The target was UPF0125 protein SAMN02745664_10185 from Moraxella cuniculi.

Target sequence: MRISVACVTADLQQYYTELDLAVGATIYEALLATGWLDDAKFADFATWCVQNRTNEPNHKAWRVGIFSQKKRLDTPLAEGDRVEIYRPLNIEPMAKRKALSKKSRSERS

Starting minibinder sequence: SKDEMLEAMAEELLEKYKVAAKRGMSAKDFIIDQYEKISPEELTEESKRELLGIAYVKAVVYDAERKKQQ

Predicted complex (target, then binder):
Amino acid sequence: MRISVACVTADLQQYYTELDLAVGATIYEALLATGWLDDAKFADFATWCVQNRTNEPNHKAWRVGIFSQKKRLDTPLAEGDRVEIYRPLNIEPMAKRKALSKKSRSERS
Amino acid sequence: SKDEMLEAMAEELLEKYKVAAKRGMSAKDFIIDQYEKISPEELTEESKRELLGIAYVKAVVYDAERKKQQ
Repeated sequence: MRISVACVTADLQQYYTELDLAVGATIYEALLATGWLDDAKFADFATWCVQNRTNEPNHKAWRVGIFSQKKRLDTPLAEGDRVEIYRPLNIEPMAKRKALSKKSRSERS
Repeated sequence: SKDEMLEAMAEELLEKYKVAAKRGMSAKDFIIDQYEKISPEELTEESKRELLGIAYVKAVVYDAERKKQQ
């Protein structure tokens, strides 16, 4: 069963991978199979996943879903599903830097 | 439903990103640009950050799928 997984982090990093999983595999099993949960960068997310493995998909701190719909982490996957992982972005510092660069360019003759 | 509103807005942003991407804009730069365009009167900072997280992951998926078509 071929599955894709996409993640964006609060600091605007991007992760994407494709997996071959057994039929009946869940979202949580896909997240484990990425290998990302072993990275220190994902330690908080890994803890969150364990705590929320069977919770309703009211995911505020982290949002996990399939094709733009939040799903329980114990939801079985289907062939070609895309697991999407995101959270509120820490974007204000990045936007300030870009705005200053844009302003400097505008002020040049 | 706040979640449904943000999801709909993110889909609209994705459609705009598809146009910008064809013109060479990166997903990251597009998302930063959109943050600057959303006024405090339209969305709170918390909601802006949530919206742009949704839109950014959609843009990442779009880029990955587009690259596979080459």

All structures and outcomes were computed rather than measured, each effect coming from a comparison of predicted interfaces.

The first round applied D29T+Y35S to the starting binder, whose Asp29 grazed the target's Lys98 and whose Tyr35 lay against Ile91, Glu92 and Ala95. The model expected binding to hold, so the start remained the incumbent. Thr29 found no steady partner, Ser35 kept only Ile91, and the binder's Arg49 lost its salt bridge to Glu92. These contacts were apparently dispensable, or offset by new packing of the binder's Leu52 on Leu89.

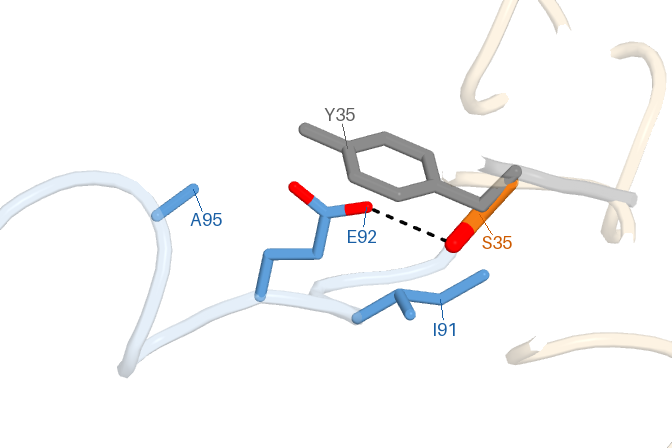
Y35S beside target Ile91, Glu92 and Ala95, with the old side chain gray, the new one orange and target residues blue. The close-ups each come from a single predicted structure, whose polar contacts are dashed; only those that persist from model to model count as bonds in the text.

K2R+L52Q replaced Lys2, which had no stable contact, and Leu52, which brushed the target's Leu89 and Ile91. Looser binding was predicted. Arg2 approached the target's Arg63 and Gln52 met Ile91, so either charge repulsion or a polar amide on a hydrophobic patch could have been responsible.

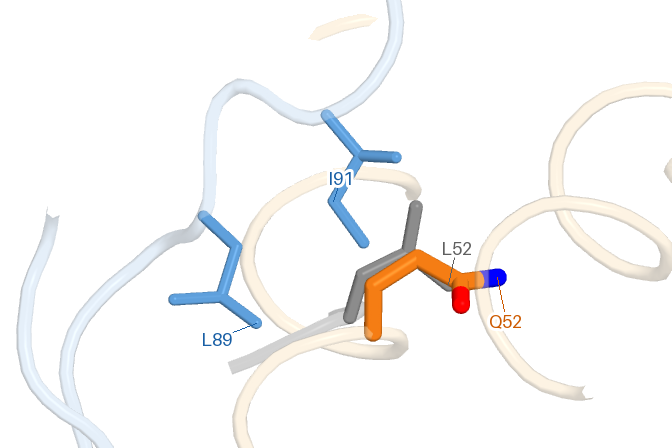
L52Q beside target Leu89 and Ile91.

In D33E+I54R, the outgoing Asp33 skimmed the target's Lys98, while Ile54 rested on Tyr86. The pair was predicted to benefit binding and was carried forward. Glu33 made no lasting contact, Arg54 still packed on Tyr86, and the binder's Glu50 gained a hydrogen bond to that tyrosine. Arginine may suit an aromatic neighbor, although neither swap was tested alone.

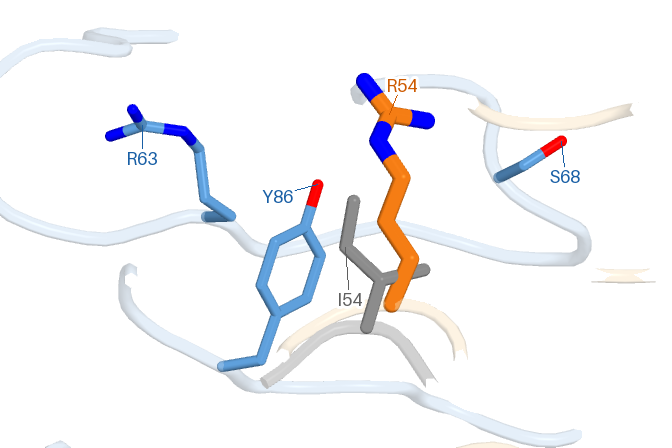
I54R with target Arg63, Ser68 and Tyr86.

E36R+V57I changed Glu36, marginally in contact with the target's Pro93, and Val57, seated on Ala6, Val8, Glu84 and Tyr86. The model expected binding to stay level, and the incumbent stood. Arg36 reached Lys98 and Ile57 added Cys7, while the binder's Glu50 lost its hydrogen bond. Valine perhaps already filled its site adequately.

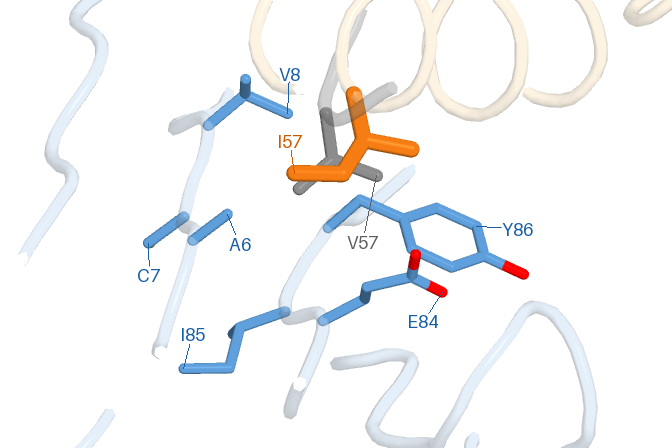
V57I among target Ala6, Cys7, Val8, Glu84, Ile85 and Tyr86.

G53Y+R54V altered Gly53, lightly touching the target's Val8, Tyr86, Arg87 and Leu89, and Arg54, which lay on Tyr86. The prediction was much looser binding. Tyr53 made extensive contacts, including hydrogen bonds to the backbone of Ile85 and Tyr86, but Val54 left Tyr86, and the binder's Arg49 lost its packing on Pro88 and Leu89 and its backbone hydrogen bond to Leu89. The ring plausibly wedged the helix away from this loop.

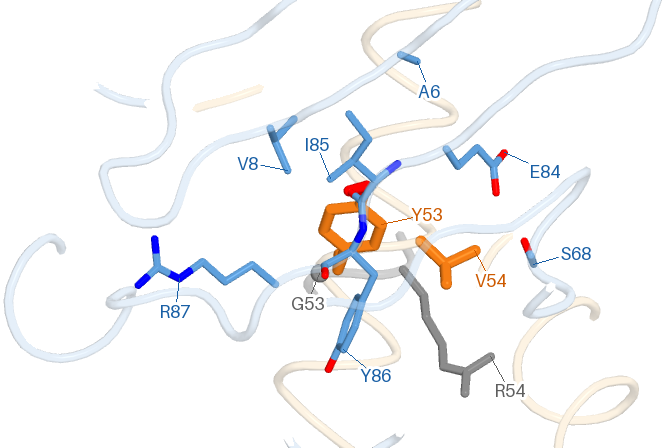
G53Y+R54V near target Val8, Ile85, Tyr86 and Arg87.

Before E50D+V61I, the binder's Glu50 formed a salt bridge with the target's Arg63 and a hydrogen bond with Tyr86, and Val61 packed on Arg82. The swaps were predicted to be beneficial, and this design became the incumbent. Asp50 kept only the salt bridge, while Ile61 extended to Ala6 as well as Arg82. A shorter acid, fuller hydrophobic packing or both may have improved the fit.

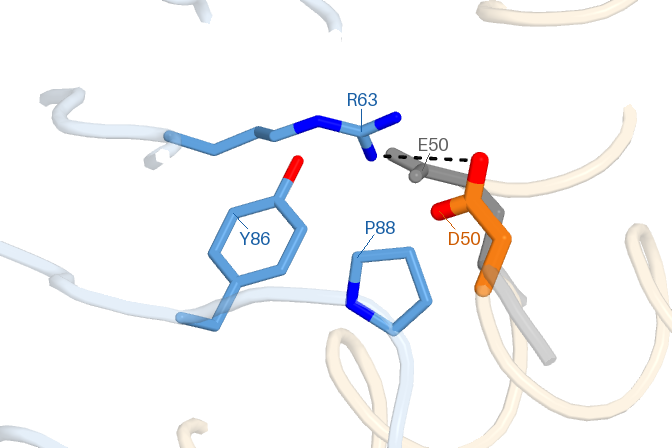
E50D with target Arg63, Tyr86 and Pro88.

Y35W+G53M enlarged Tyr35, then against the target's Ile91 and Glu92, and Gly53, still close to Val8, Tyr86, Arg87 and Leu89. The model expected binding to fall sharply. Trp35 retained only Ile91. Met53 packed along Tyr86 to Leu89, but the binder's Arg49 again lost Pro88 and its backbone bond to Leu89. The recurrence suggested that position 53 had little room for a side chain.

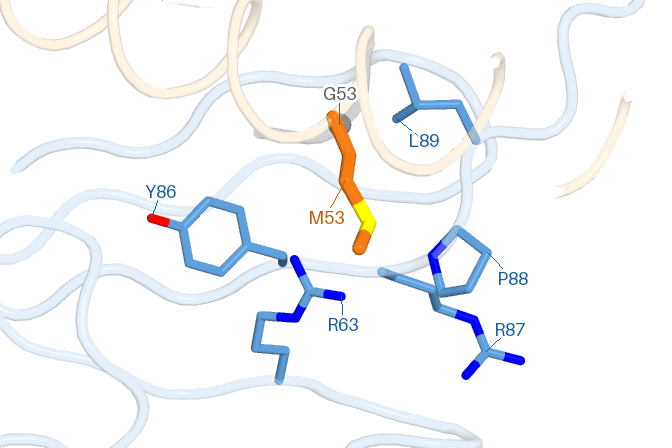
G53M beside target Tyr86, Arg87, Pro88 and Leu89.

Y56F+V60I involved Tyr56, which packed on the target's Val8, Leu12 and Leu89 and hydrogen-bonded to Gln14 and the Leu12 backbone, and Val60, which touched Gln14. Weaker binding was forecast. Phe56 preserved the packing and Ile60 added Ala6 and Val8, but both hydrogen bonds vanished with the hydroxyl, the likelier source of the loss.

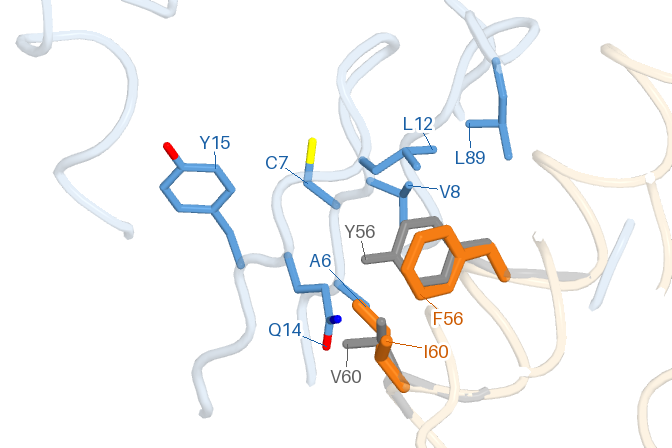
Y56F+V60I near target Ala6, Val8, Leu12, Gln14 and Leu89.

E11K+I31G removed Glu11, hydrogen-bonded to the target's Ser68, and Ile31, at the fringe of Leu89 and Ile91. The combination was predicted to be severely detrimental. The model could not place the variant reliably, leaving no contacts to interpret. Glycine might have destabilized the binder's second helix, or the charge reversal might have disrupted the approach to Ser68.

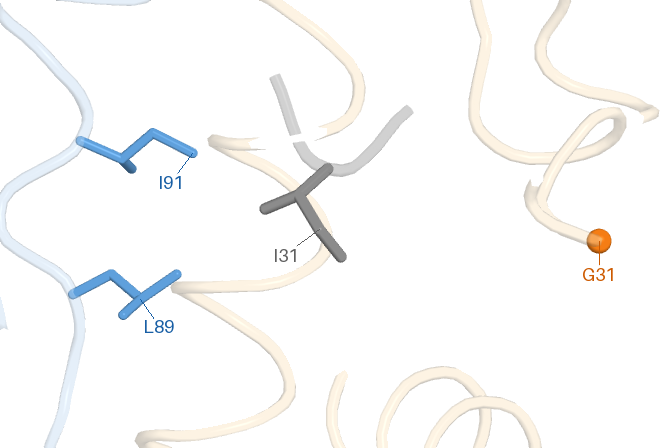
I31G, laid onto the incumbent's pose, beside target Leu89 and Ile91.

D50E+L52F exchanged Asp50, paired with the target's Arg63, and Leu52, just within reach of Leu89 and Ile91. The model expected binding to fall. Glu50 kept the salt bridge and both packed on and hydrogen-bonded to Tyr86, while Phe52 settled on Leu89. These added contacts did not explain the decline.

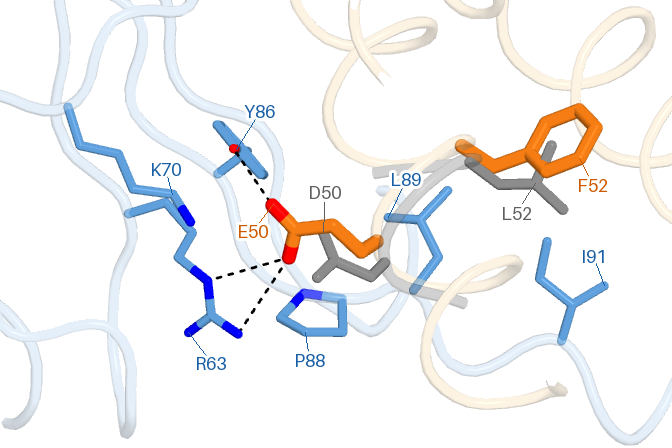
D50E+L52F near target Arg63, Tyr86, Leu89 and Ile91.

E45K+A64R addressed Glu45, close to the target's like-charged Glu92, and Ala64, which rested on Tyr16. Steady binding was predicted, and the incumbent was retained. Lys45 packed on Glu92 without forming a salt bridge, and Arg64 stayed on Tyr16. Both positions were probably exposed enough to tolerate a long, charged side chain.

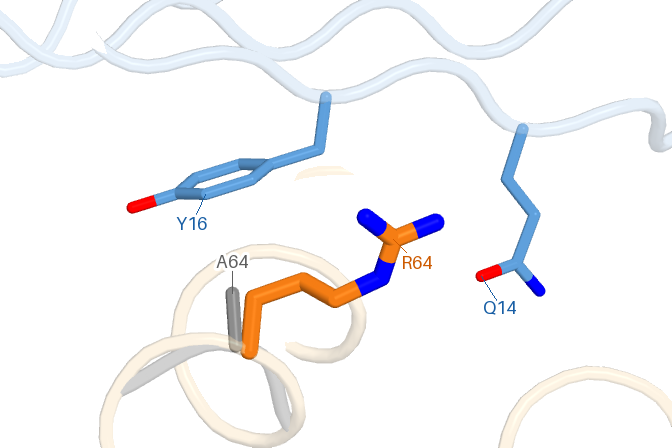
A64R beside target Gln14 and Tyr16.

R49M+K68Y replaced two basic residues. Arg49 packed on the target's Pro88 and Leu89, bonded to the Leu89 backbone and formed a salt bridge with Glu92, while Lys68 paired with Glu18. The swaps were predicted to harm binding. Met49 kept only the packing, and Tyr68 lay against Tyr16 and Glu18. Nonpolar contact apparently could not compensate for the lost salt bridges and backbone bond.

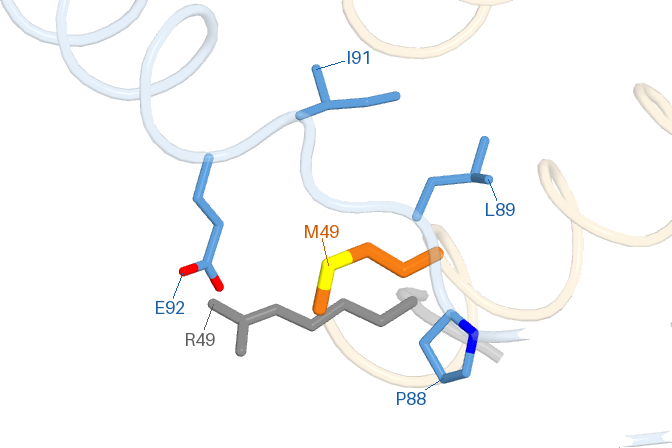
R49M with target Pro88, Leu89, Ile91 and Glu92.

R54Q+E65Y acted on Arg54, lying on the target's Tyr86 near the like-charged Arg63 and Lys70, and on Glu65, salt-bridged to Arg82. The model expected binding to hold, so neither swap was kept. Gln54 packed on and hydrogen-bonded to Tyr86, and Tyr65 touched Arg82 and bonded to Ser4. These gains may have balanced the loss of the salt bridge and of the hydrogen bond from the binder's Glu7 to Ser68.

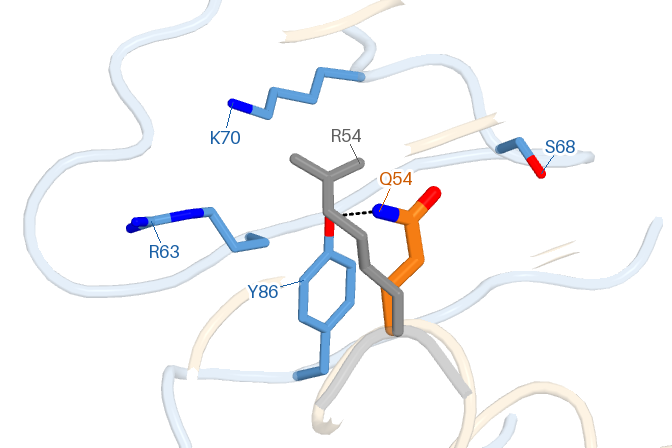
R54Q with target Arg63, Ser68, Lys70 and Tyr86.

E7F+Y56V substituted Glu7, hydrogen-bonded to the target's Ser68, and Tyr56, with its bonds to Leu12 and Gln14. The prediction was looser binding. Phe7 packed on Phe67 and Ser68, and Val56 still reached Val8, Leu12 and Leu89. Neither side chain could supply the former hydrogen bonds, which probably accounted for the difference.

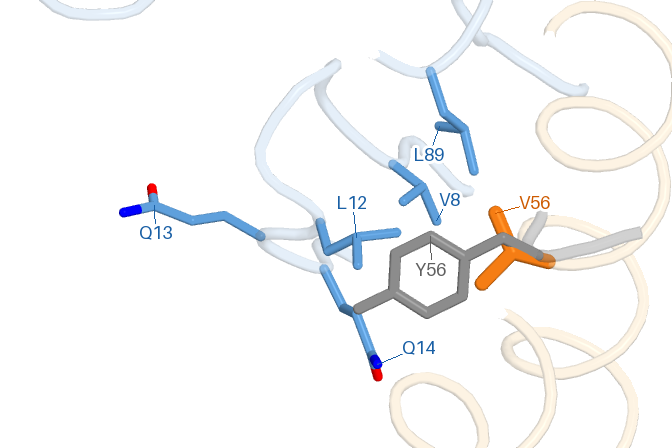
Y56V near target Val8, Leu12, Gln14 and Leu89.

Y56F+K58H changed the same tyrosine along with Lys58, which hydrogen-bonded to the target's Ser68 and formed a salt bridge with Glu84. This was predicted to be detrimental. His58 retained Ser68 but not the salt bridge, and Phe56 again packed without hydrogen bonding. Every variant lacking the hydroxyl had fared worse, suggesting that it mattered, although each carried a second swap.

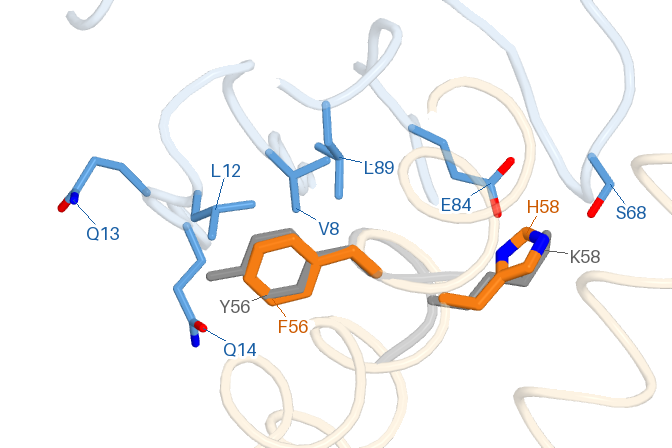
Y56F+K58H near target Leu12, Gln14, Ser68 and Glu84.

D50E+E65S altered two acids, Asp50, paired with the target's Arg63, and Glu65, paired with Arg82. The model expected binding to fall. Glu50 kept its salt bridge and regained the Tyr86 hydrogen bond, whereas Ser65 had no steady partner. Leaving Arg82 without that contact may have been costly, but glutamate at position 50 had now featured in two declines.

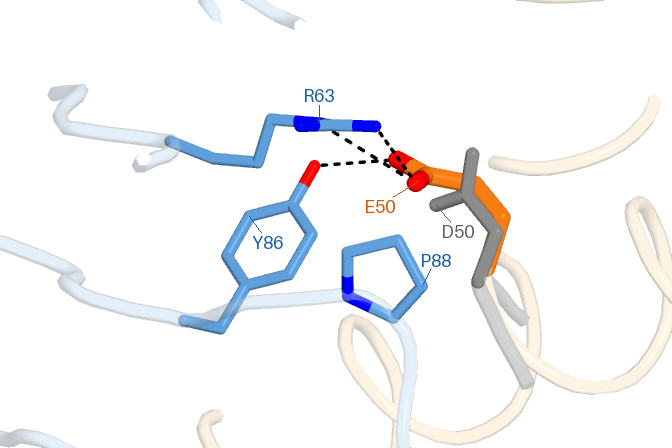
D50E with target Arg63, Tyr86 and Pro88.

The best design was therefore that of the sixth round, D33E+E50D+I54R+V61I, with a confidently modelled interface and predicted binding far better than the start.

Final sequence: SKDEMLEAMAEELLEKYKVAAKRGMSAKDFIIEQYEKISPEELTEESKRDLLGRAYVKAVIYDAERKKQQ

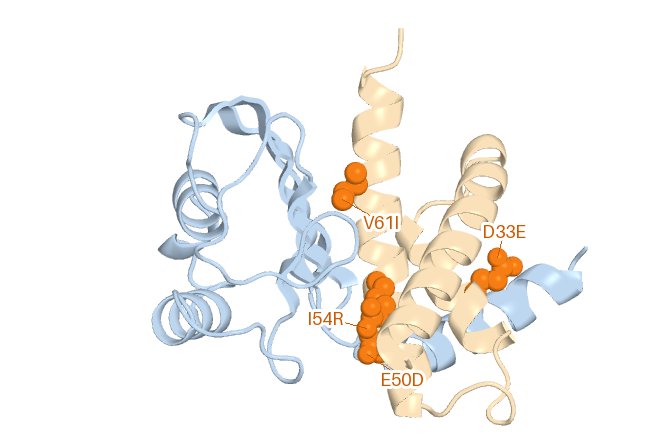
The final complex, with the target pale blue, the binder pale orange and side chains differing from the start as orange spheres.

The predictions favored a binder whose third helix lay close against the target's strands and the loop bearing Pro88 and Leu89. On that helix they favored glycine at 53, tyrosine at 56 for both packing and hydrogen bonds, valine or isoleucine at 57, and isoleucine at 61 against the target's Ala6 and Arg82. Arginine or glutamine at 54 suited the target's Tyr86. Around this core, the preferred designs paired the binder's Arg49, Asp50, Lys58 and Lys68 with the target's Glu92, Arg63, Glu84 and Glu18 respectively, and kept a glutamate or tyrosine at 65 against Arg82.

The predictions disfavored bulk at binder position 53, loss of the Tyr56 hydroxyl, loss of the Arg49 backbone bond, replacement of Leu52 by glutamine or phenylalanine, and Lys11 together with Gly31. Since all swaps came in pairs, these assignments remained inferences, but additional packing was repeatedly predicted to be a poor trade for established polar contacts.